Researcher: The target is YabP, a spore protein from Clostridia, possibly just one domain of it. The binder is a nanobody, and both chains are numbered sequentially, not by an antibody scheme.

Target sequence: MADEKKRSRHTVSMEERERIRMGGVLEVVSFDEEGVMLETECGLMMIKGTALHMGKLDLDAGEIMIEGLFDSITYSDGALSEKHSFLGKLFR

Starting nanobody: QLQLVESGGGLVQAGGSMRLSCAASGSIVLAVMGWHRQAPGKQRELVAAILGSITYYDDSVKGRFTISRDNTKNTVYLQMNSLKVEDTAVYYCARKDFFDLEQTYWGQGTQVTVSS

A model of the two together, with the target as the first chain:
């Protein structure tokens, strides 16, 4: 199947609150200078900060590096393999 | 207070097209935005939703309706094509913020009436 990827371990490494390197990233869902929303092997992930920018991106390897000033990292469950039905389930 | 304002509704002939807009008072880049509708005597139902590059459509509108967004205008759109009488409803814009997904913010609604 054209969309299959090798599963990889989801990792997050932060240096000096200025650089995050991550593995196990499946897709960049949304991005601006104040927030990054990622689909990962471990769920939908939001990163908040300022002056955020994508330093390196290799989604085939599931790797991403983001630079900026980071405030928080938050996960939400349920988006691992069925992100479209996830949106349907969110609304009442 | 967050505000969502719908516009673009009205009367349209079956088979026609219409575009709804929902202007938000704040950034929609990191929000889940959606369109719901409520026909007389029926429950409100989700029609379409968007989060970044991810979209969802109810089966009853798939292929006919398109949700999109303009982040610079904080506006989400619903392009409705091939309209049917059963699409007649009040259409509501909805928003969920990522950090409070249990809370839904609603607009006031815009009437769409499809005549045969």
């Amino acid at each position: 199947m054209a969309d299959e990827k090798k599963r990889s371990r989801h990792t997050v490494s932060m240096e000096e609150r200025e650089r995050i390197r991550m593995g196990g990233v499946l897709e960049v869902v949304s991005f601006d200078e104040e927030g990054v929303m990622l689909e990962t092997e471990c769920g939908l992930m939001m990163i908040k900060g300022t002056a955020l920018h994508m330093g390196k991106l290799d989604l085939d390897a599931g790797e991403i590096m983001i630079e900026g000033l980071f405030d928080s990292i938050t996960y939400s469950d349920g988006a691992l393999s069925e992100k479209h039905s996830f949106l349907g389930k969110l609304f009442r | 207070q967050l505000q969502l304002v719908e516009s673009g509704g009205g009367l349209v002939q079956a088979g026609g097209s219409m575009r709804l807009s929902c202007a938000a008072s704040g950034s929609i880049v990191l929000a889940v935005m959606g369109w719901h509708r409520q026909a007389p005597g029926k429950q409100r139902e989700l029609v379409a939703a968007i989060l970044g590059s991810i979209t969802y459509y109810d089966d009853s509108v798939k292929g006919r309706f398109t949700i999109s967004r303009d982040n610079t205008k904080n506006t989400v759109y619903l392009q409705m094509n091939s309209l049917k009488v059963e699409d007649t409803a009040v259409y509501y814009c909805a928003r969920k913020d990522f950090f409070d997904l249990e809370q839904t913010y609603w607009g006031q609604g815009t009437q769409v009436t499809v005549s045969s």

What is the site like?

Modeller: It combines strands, including target Glu27 to Asp32 and Met37, with a helical stretch carrying Leu87, Leu90 and Phe91. All three nanobody CDR loops and some framework residues meet it. None of these binders has been made or tested; the structures and binding effects are predictions.

Researcher: What comes of the first trial, Gly34Phe in CDR1 with Glu102Tyr in CDR3?

Modeller: It ranks lower than the starting design and has no reliable pose. Binder Gly34 originally grazes target Phe91, while binder Glu102 makes no steady contact. A phenyl ring may not fit beside Phe91, but neither mutation is tried alone.

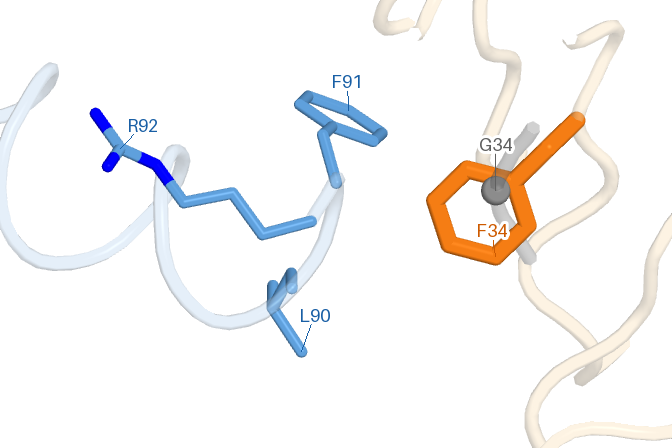
Gly34Phe near target Leu90, Phe91 and Arg92, with the old residue gray, the new one orange and the target blue. Only one of the repeated predictions is pictured each time, with dashes for its possible hydrogen bonds; the discussion ignores those that don't recur across predictions.

Researcher: And Ala49Val in CDR2 with Lys96Arg in CDR3?

Modeller: This variant is predicted to bind more weakly. Binder Ala49 sits against target Leu87 and Phe91; binder Lys96 lies along Leu90 and Phe91 and hydrogen-bonds to the Leu90 backbone. The new contacts are uncertain, though either bulkier replacement could crowd the helix.

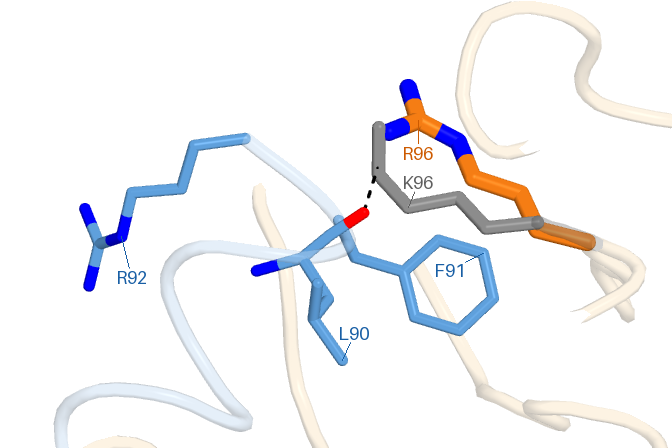
Lys96Arg beside target Leu90, Phe91 and Arg92.

Researcher: What about Leu30Val in CDR1 with Phe98Val in CDR3?

Modeller: It ranks about level, so the starting design stays. Binder residue 30 keeps target Gly35 and trades Met46 for Ser30 and Asp32. Binder Phe98 touches target Met37, Leu44, Met46 and Ser76, whereas valine reaches only Met37. A backbone hydrogen bond from binder Ser53 also goes, but binder Phe99 gains target Gly35 and Ile47, perhaps compensating.

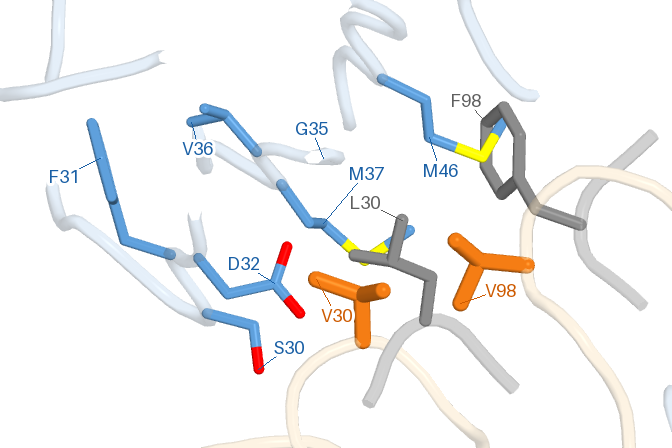
Leu30Val and Phe98Val with target Ser30, Asp32, Gly35, Met37 and Met46.

Researcher: How does Gly52Val in CDR2 fare with Arg95Ile in CDR3?

Modeller: The pair ranks lower and cannot be placed confidently. Binder Gly52 lies lightly against target Val29 and Ser30, and binder Arg95 only brushes Phe91. The target strand may leave little room for a side chain at 52.

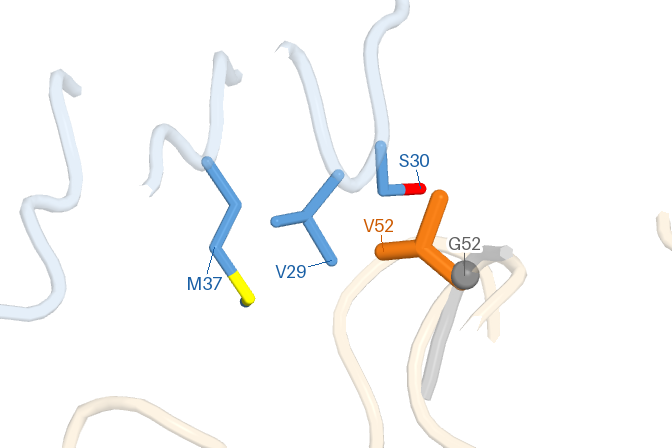
Gly52Val laid onto the earlier pose, near target Val29, Ser30 and Met37.

Researcher: Ala49Met with Phe99Thr?

Modeller: Weaker binding is predicted, with no dependable pose. Methionine needs more space where binder Ala49 meets target Leu87 and Phe91. Threonine removes the CDR3 ring that covers target Met46, Lys48 and Thr74. Either could be responsible.

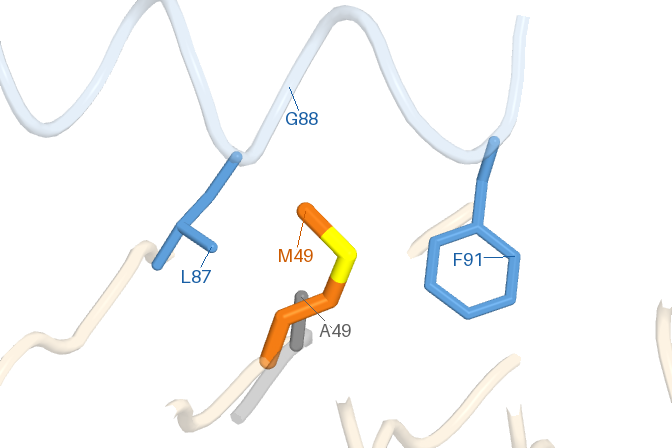
Ala49Met beside target Leu87, Gly88 and Phe91.

Researcher: What happens with Tyr56Leu in CDR2 and Phe98Ser?

Modeller: That design ranks lower, and its placement is uncertain. It gives up the binder ring lying on target Leu87 and Gly88 and the one over target Met37 and Met46. Losing nonpolar surface on both helix and strands is a plausible cause.

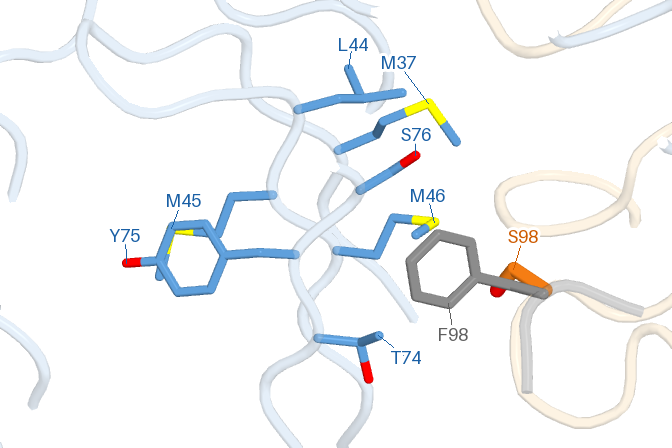
Phe98Ser with target Met37, Leu44, Met46 and Ser76.

Researcher: And the neighbouring mutations Gly52Leu and Ser53Phe?

Modeller: With both, the nanobody is predicted to bind more weakly. Binder Ser53 hydrogen-bonds to target Glu27 and pairs backbone to backbone with target Val29. No clear pose emerges, but phenylalanine has no hydroxyl for Glu27, and two large side chains might push the loop off the strand.

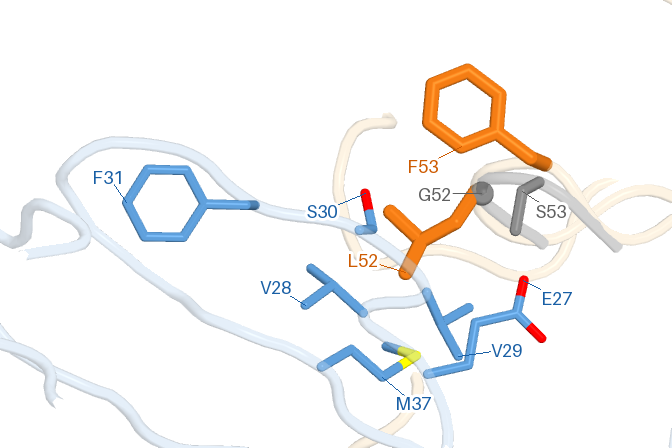
Gly52Leu and Ser53Phe laid onto the earlier pose, along target Glu27 to Phe31.

Researcher: What does Tyr56Phe do alongside Thr104Asn in CDR3?

Modeller: The ranking is essentially unchanged, and neither is kept. Phenylalanine still covers target Leu87 and Gly88, suggesting that the tyrosine hydroxyl is dispensable. Asparagine loosens the contact binder Thr104 has with target Phe91. Binder Val32 shifts from target Leu90 to Leu87, and binder Lys96 loses its hydrogen bond, without evident net cost.

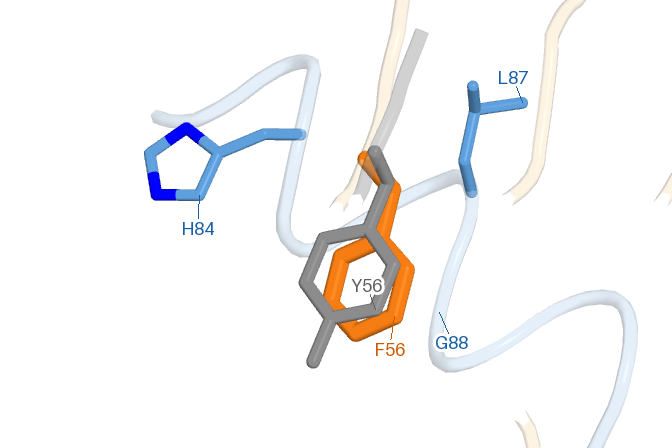
Tyr56Phe beside target His84, Leu87 and Gly88.

Researcher: How about the binder's Val29Ile in CDR1, with Ile54Thr in CDR2?

Modeller: It ranks lower, without a trustworthy pose. Binder Val29 touches target Asp32 and hydrogen-bonds through its backbone to Ser30. Binder Ile54 bridges target Val29 on the strand and Lys83 and Leu87 on the helix, a largely nonpolar setting that may suit threonine poorly.

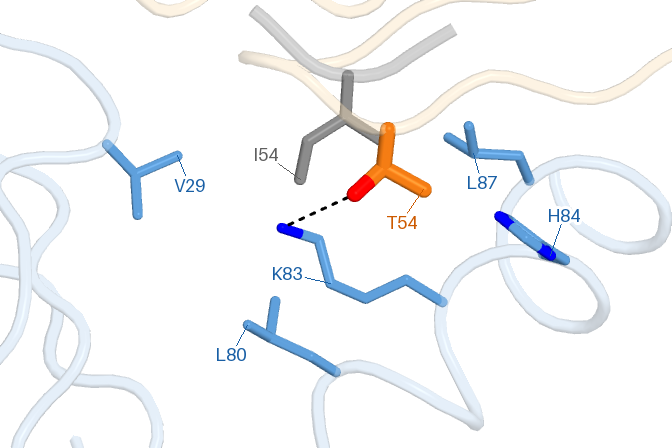
Ile54Thr among target Val29, Lys83, His84 and Leu87.

Researcher: And Ser53Thr with Thr55Ile, both in CDR2?

Modeller: This variant is predicted to bind more tightly and becomes the best design so far. Binder Thr53 keeps serine's hydrogen bonds to target Glu27 and Val29 and adds packing against Glu27, plausibly through its extra methyl. Binder Ile55 only skims target His84 and Leu87, where Thr55 has a backbone hydrogen bond to His84.

Elsewhere, target Ser30 gains contact with binder Leu30 but loses its hydrogen bond to binder Arg69, and binder Phe99 exchanges target Met46 for Gly35 and Ile47. Neither mutation can take sole credit.

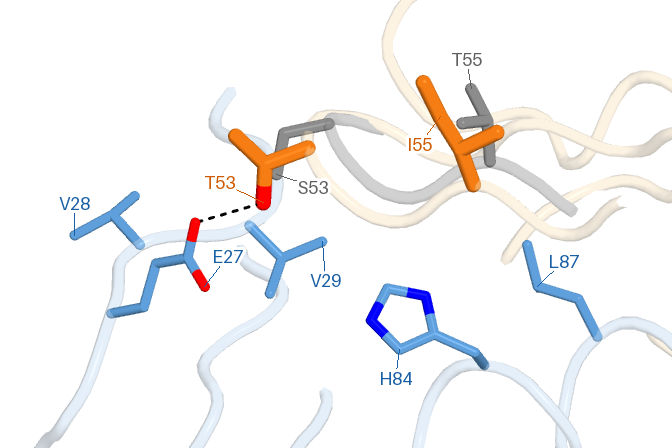
Ser53Thr and Thr55Ile with target Glu27, Val29, His84 and Leu87.

Researcher: With those carried forward, what do Gly52Met and Phe98Leu do?

Modeller: The design ranks far lower, and its contacts cannot be assigned. Binder Phe98 now rests on target Met37 and Met46, and leucine would preserve its nonpolar character. I suspect methionine more, since it adds bulk beside target Val29 and Ser30.

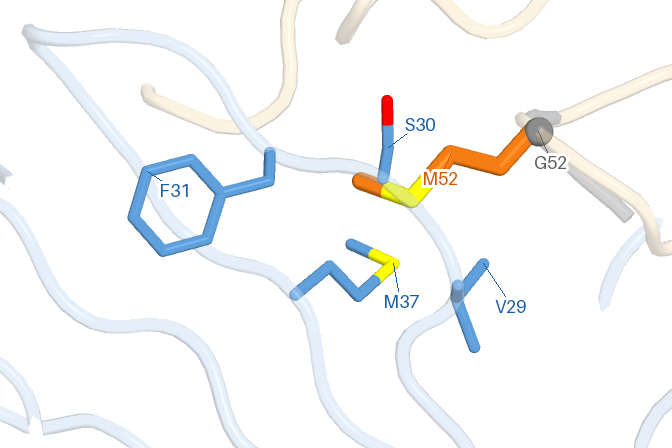
Gly52Met laid onto the earlier pose, near target Val29, Ser30, Phe31 and Met37.

Researcher: Gly52Ile with Leu101Tyr in CDR3?

Modeller: Much weaker binding is predicted, again with no settled pose. Isoleucine could crowd the strand that binder Gly52 skirts, while tyrosine could disturb the nonpolar contact between binder Leu101 and target Leu90.

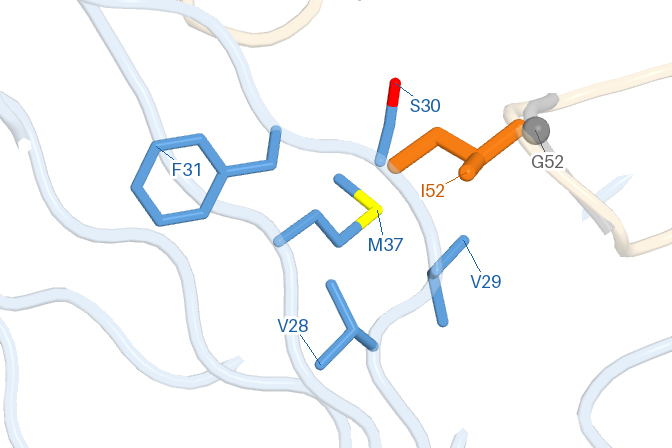
Gly52Ile laid onto the earlier pose, near target Val28 to Phe31 and Met37.

Researcher: What about Thr53Val and Ile54Gly?

Modeller: They rank far lower, leaving the pose in doubt. Valine has threonine's shape but cannot hydrogen-bond to target Glu27 through its side chain. Glycine removes the binder side chain spanning target Val29, Lys83, His84 and Leu87. The loop may lose a polar and a nonpolar anchor together.

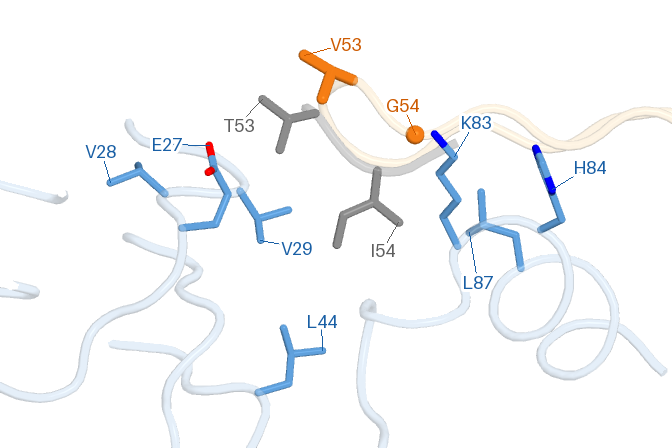
Thr53Val and Ile54Gly with target Glu27, Val29, Lys83, His84 and Leu87.

Researcher: How does the trial of Ile54Leu and Phe99Ser turn out?

Modeller: Predicted binding is about the same, so neither is adopted. Leucine keeps target Val29 and Lys83 but drops His84 and Leu87. Serine loses the ring's contacts with target Gly35, Ile47 and Lys48. Among other shifts, binder Leu30 moves onto target Met46 and binder Phe98 reaches Ser76, which may offset the losses.

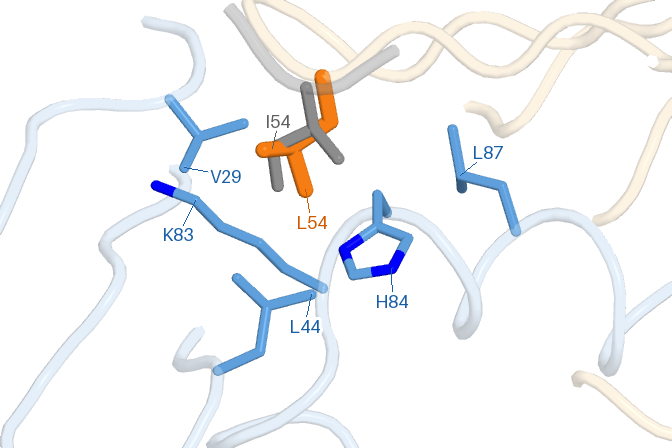
Ile54Leu among target Val29, Leu44, Lys83, His84 and Leu87.

Researcher: And Ile54Leu with Phe99Tyr?

Modeller: That also ranks about level, and the best design so far stands. Leucine here retains only target Val29, which binder Thr53 now also packs against, and tyrosine retains only target Lys48. With both serine and tyrosine tolerated, binder position 99 seems permissive.

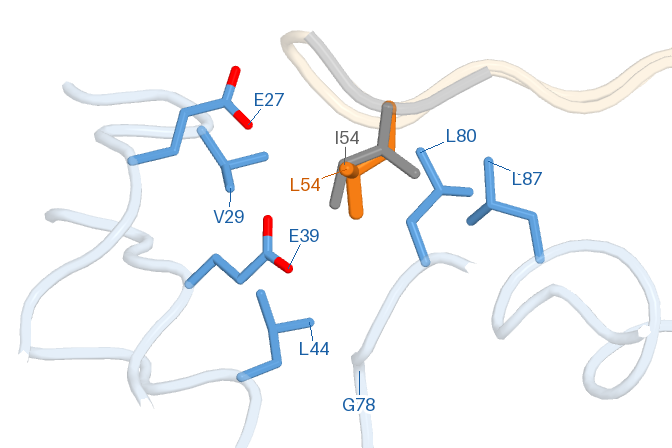
Ile54Leu with target Glu27, Val29, Leu44 and Leu87.

Researcher: How do Gly52Glu and Ile54Val fare together?

Modeller: This variant ranks far lower, and its position on the target is unclear. Glutamate brings bulk and charge where binder Gly52 just grazes target Val29 and Ser30. Valine, one carbon smaller than binder Ile54, may span the gap between target Val29 and the helix less well. Every replacement of Gly52 ranks lower, which suggests a need for glycine's small size or backbone flexibility, although each comes with a second mutation.

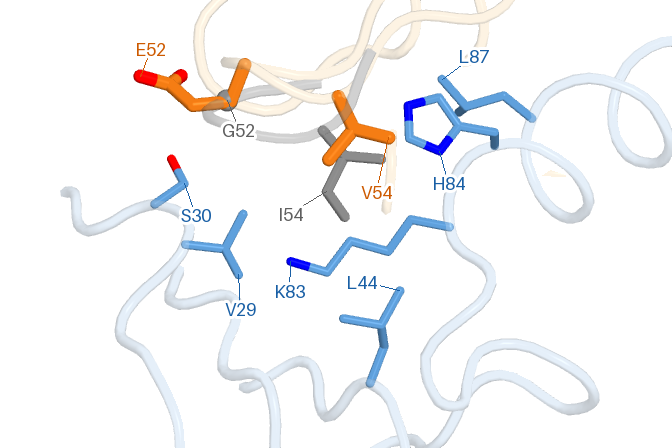
Gly52Glu and Ile54Val with target Val29, Ser30, Lys83, His84 and Leu87.

Researcher: What comes of Ala31Ser in CDR1 with Phe98Ile?

Modeller: It is predicted to bind much more tightly, and both mutations are carried forward. Binder residue 31 has no steady target contact before or after. Isoleucine at 98 keeps target Met37 but loses Met46, and binder Ile54 gains target Leu44. These contacts do not explain so large a gain, or show which mutation supplies it.

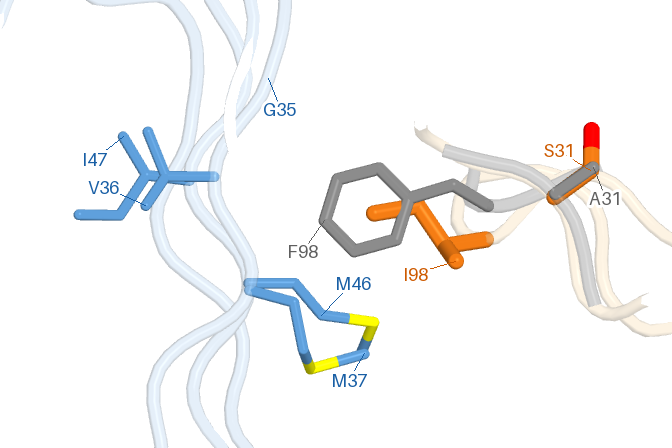
Ala31Ser and Phe98Ile with target Gly35, Val36, Met37, Met46 and Ile47.

Researcher: And Thr53Ser with Lys96Ser?

Modeller: The pair ranks lower than the best design so far. Serine at binder position 53 keeps both hydrogen bonds but no longer packs against target Glu27. At 96, serine only brushes target Phe91, giving up lysine's packing along Leu90 and Phe91 and its hydrogen bond to the Leu90 backbone. Binder Leu46, in the framework, also loses Phe91. Thinner coverage of either the strand or the helix could account for the drop.

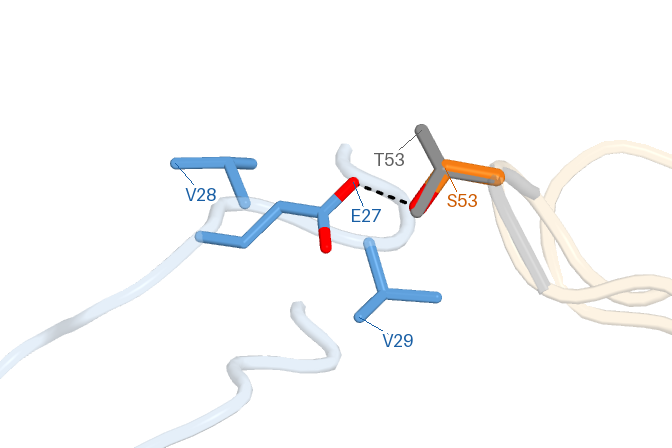
Thr53Ser beside target Glu27, Val28 and Val29.

Researcher: What happens with Thr53Ser and Ile55Thr?

Modeller: The nanobody is predicted to bind more weakly with these two starting residues restored, so neither is kept. Binder residue 55 now has a backbone hydrogen bond to target His84 as either isoleucine or threonine. Binder residue 53 again loses its packing against target Glu27. That is consistent with threonine's methyl helping, though a contribution from Ile55 cannot be excluded.

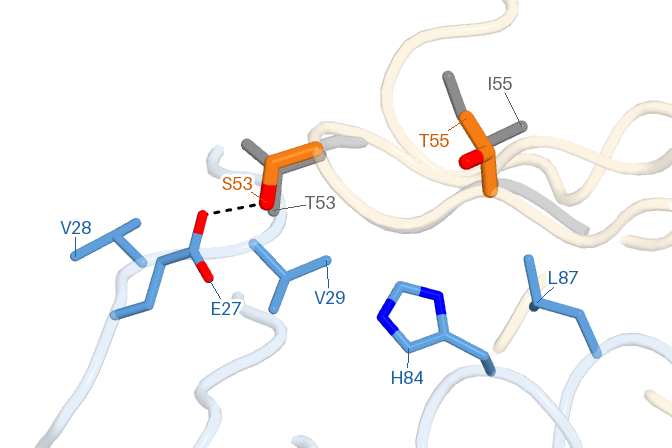
Thr53Ser and Ile55Thr with target Glu27, Val29, His84 and Leu87.

Researcher: Which design is best overall?

Modeller: The one carrying Ala31Ser, Ser53Thr, Thr55Ile and Phe98Ile. It ranks far higher than the starting nanobody, and its interface is predicted with moderate confidence.

Final nanobody: QLQLVESGGGLVQAGGSMRLSCAASGSIVLSVMGWHRQAPGKQRELVAAILGTIIYYDDSVKGRFTISRDNTKNTVYLQMNSLKVEDTAVYYCARKDIFDLEQTYWGQGTQVTVSS

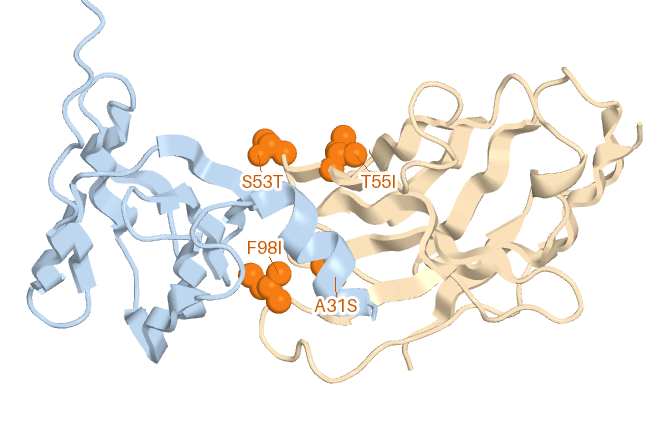
The final complex, with the target pale blue, the binder pale orange and the side chains that differ from the start as orange spheres.

Researcher: So what does this target want from a binder?

Modeller: The predictions favor a CDR2 that lies close along the target strand. That means glycine at binder position 52, a small hydroxyl-bearing residue at 53, preferably threonine, to meet target Glu27, and isoleucine or leucine at 54 against target Val29. Binder Ile55 is favored together with Thr53.

On the helix, target Leu87, Leu90 and Phe91 are covered by largely nonpolar contacts from binder Val32, Leu46, a small Ala49, an aromatic ring at 56, the long chain of Lys96 and Leu101. Over target Met37, the predictions favor a nonpolar residue at binder position 98, best as isoleucine paired with Ser31. No ring seems necessary there, and position 99 appears more forgiving.

They disfavor replacing binder Gly52, adding bulk at 49, removing the hydroxyl at 53, shrinking 54, and putting serine at 96 or 98. Each of these preferences is inferred from paired mutations, with the case for Gly52 recurring most often.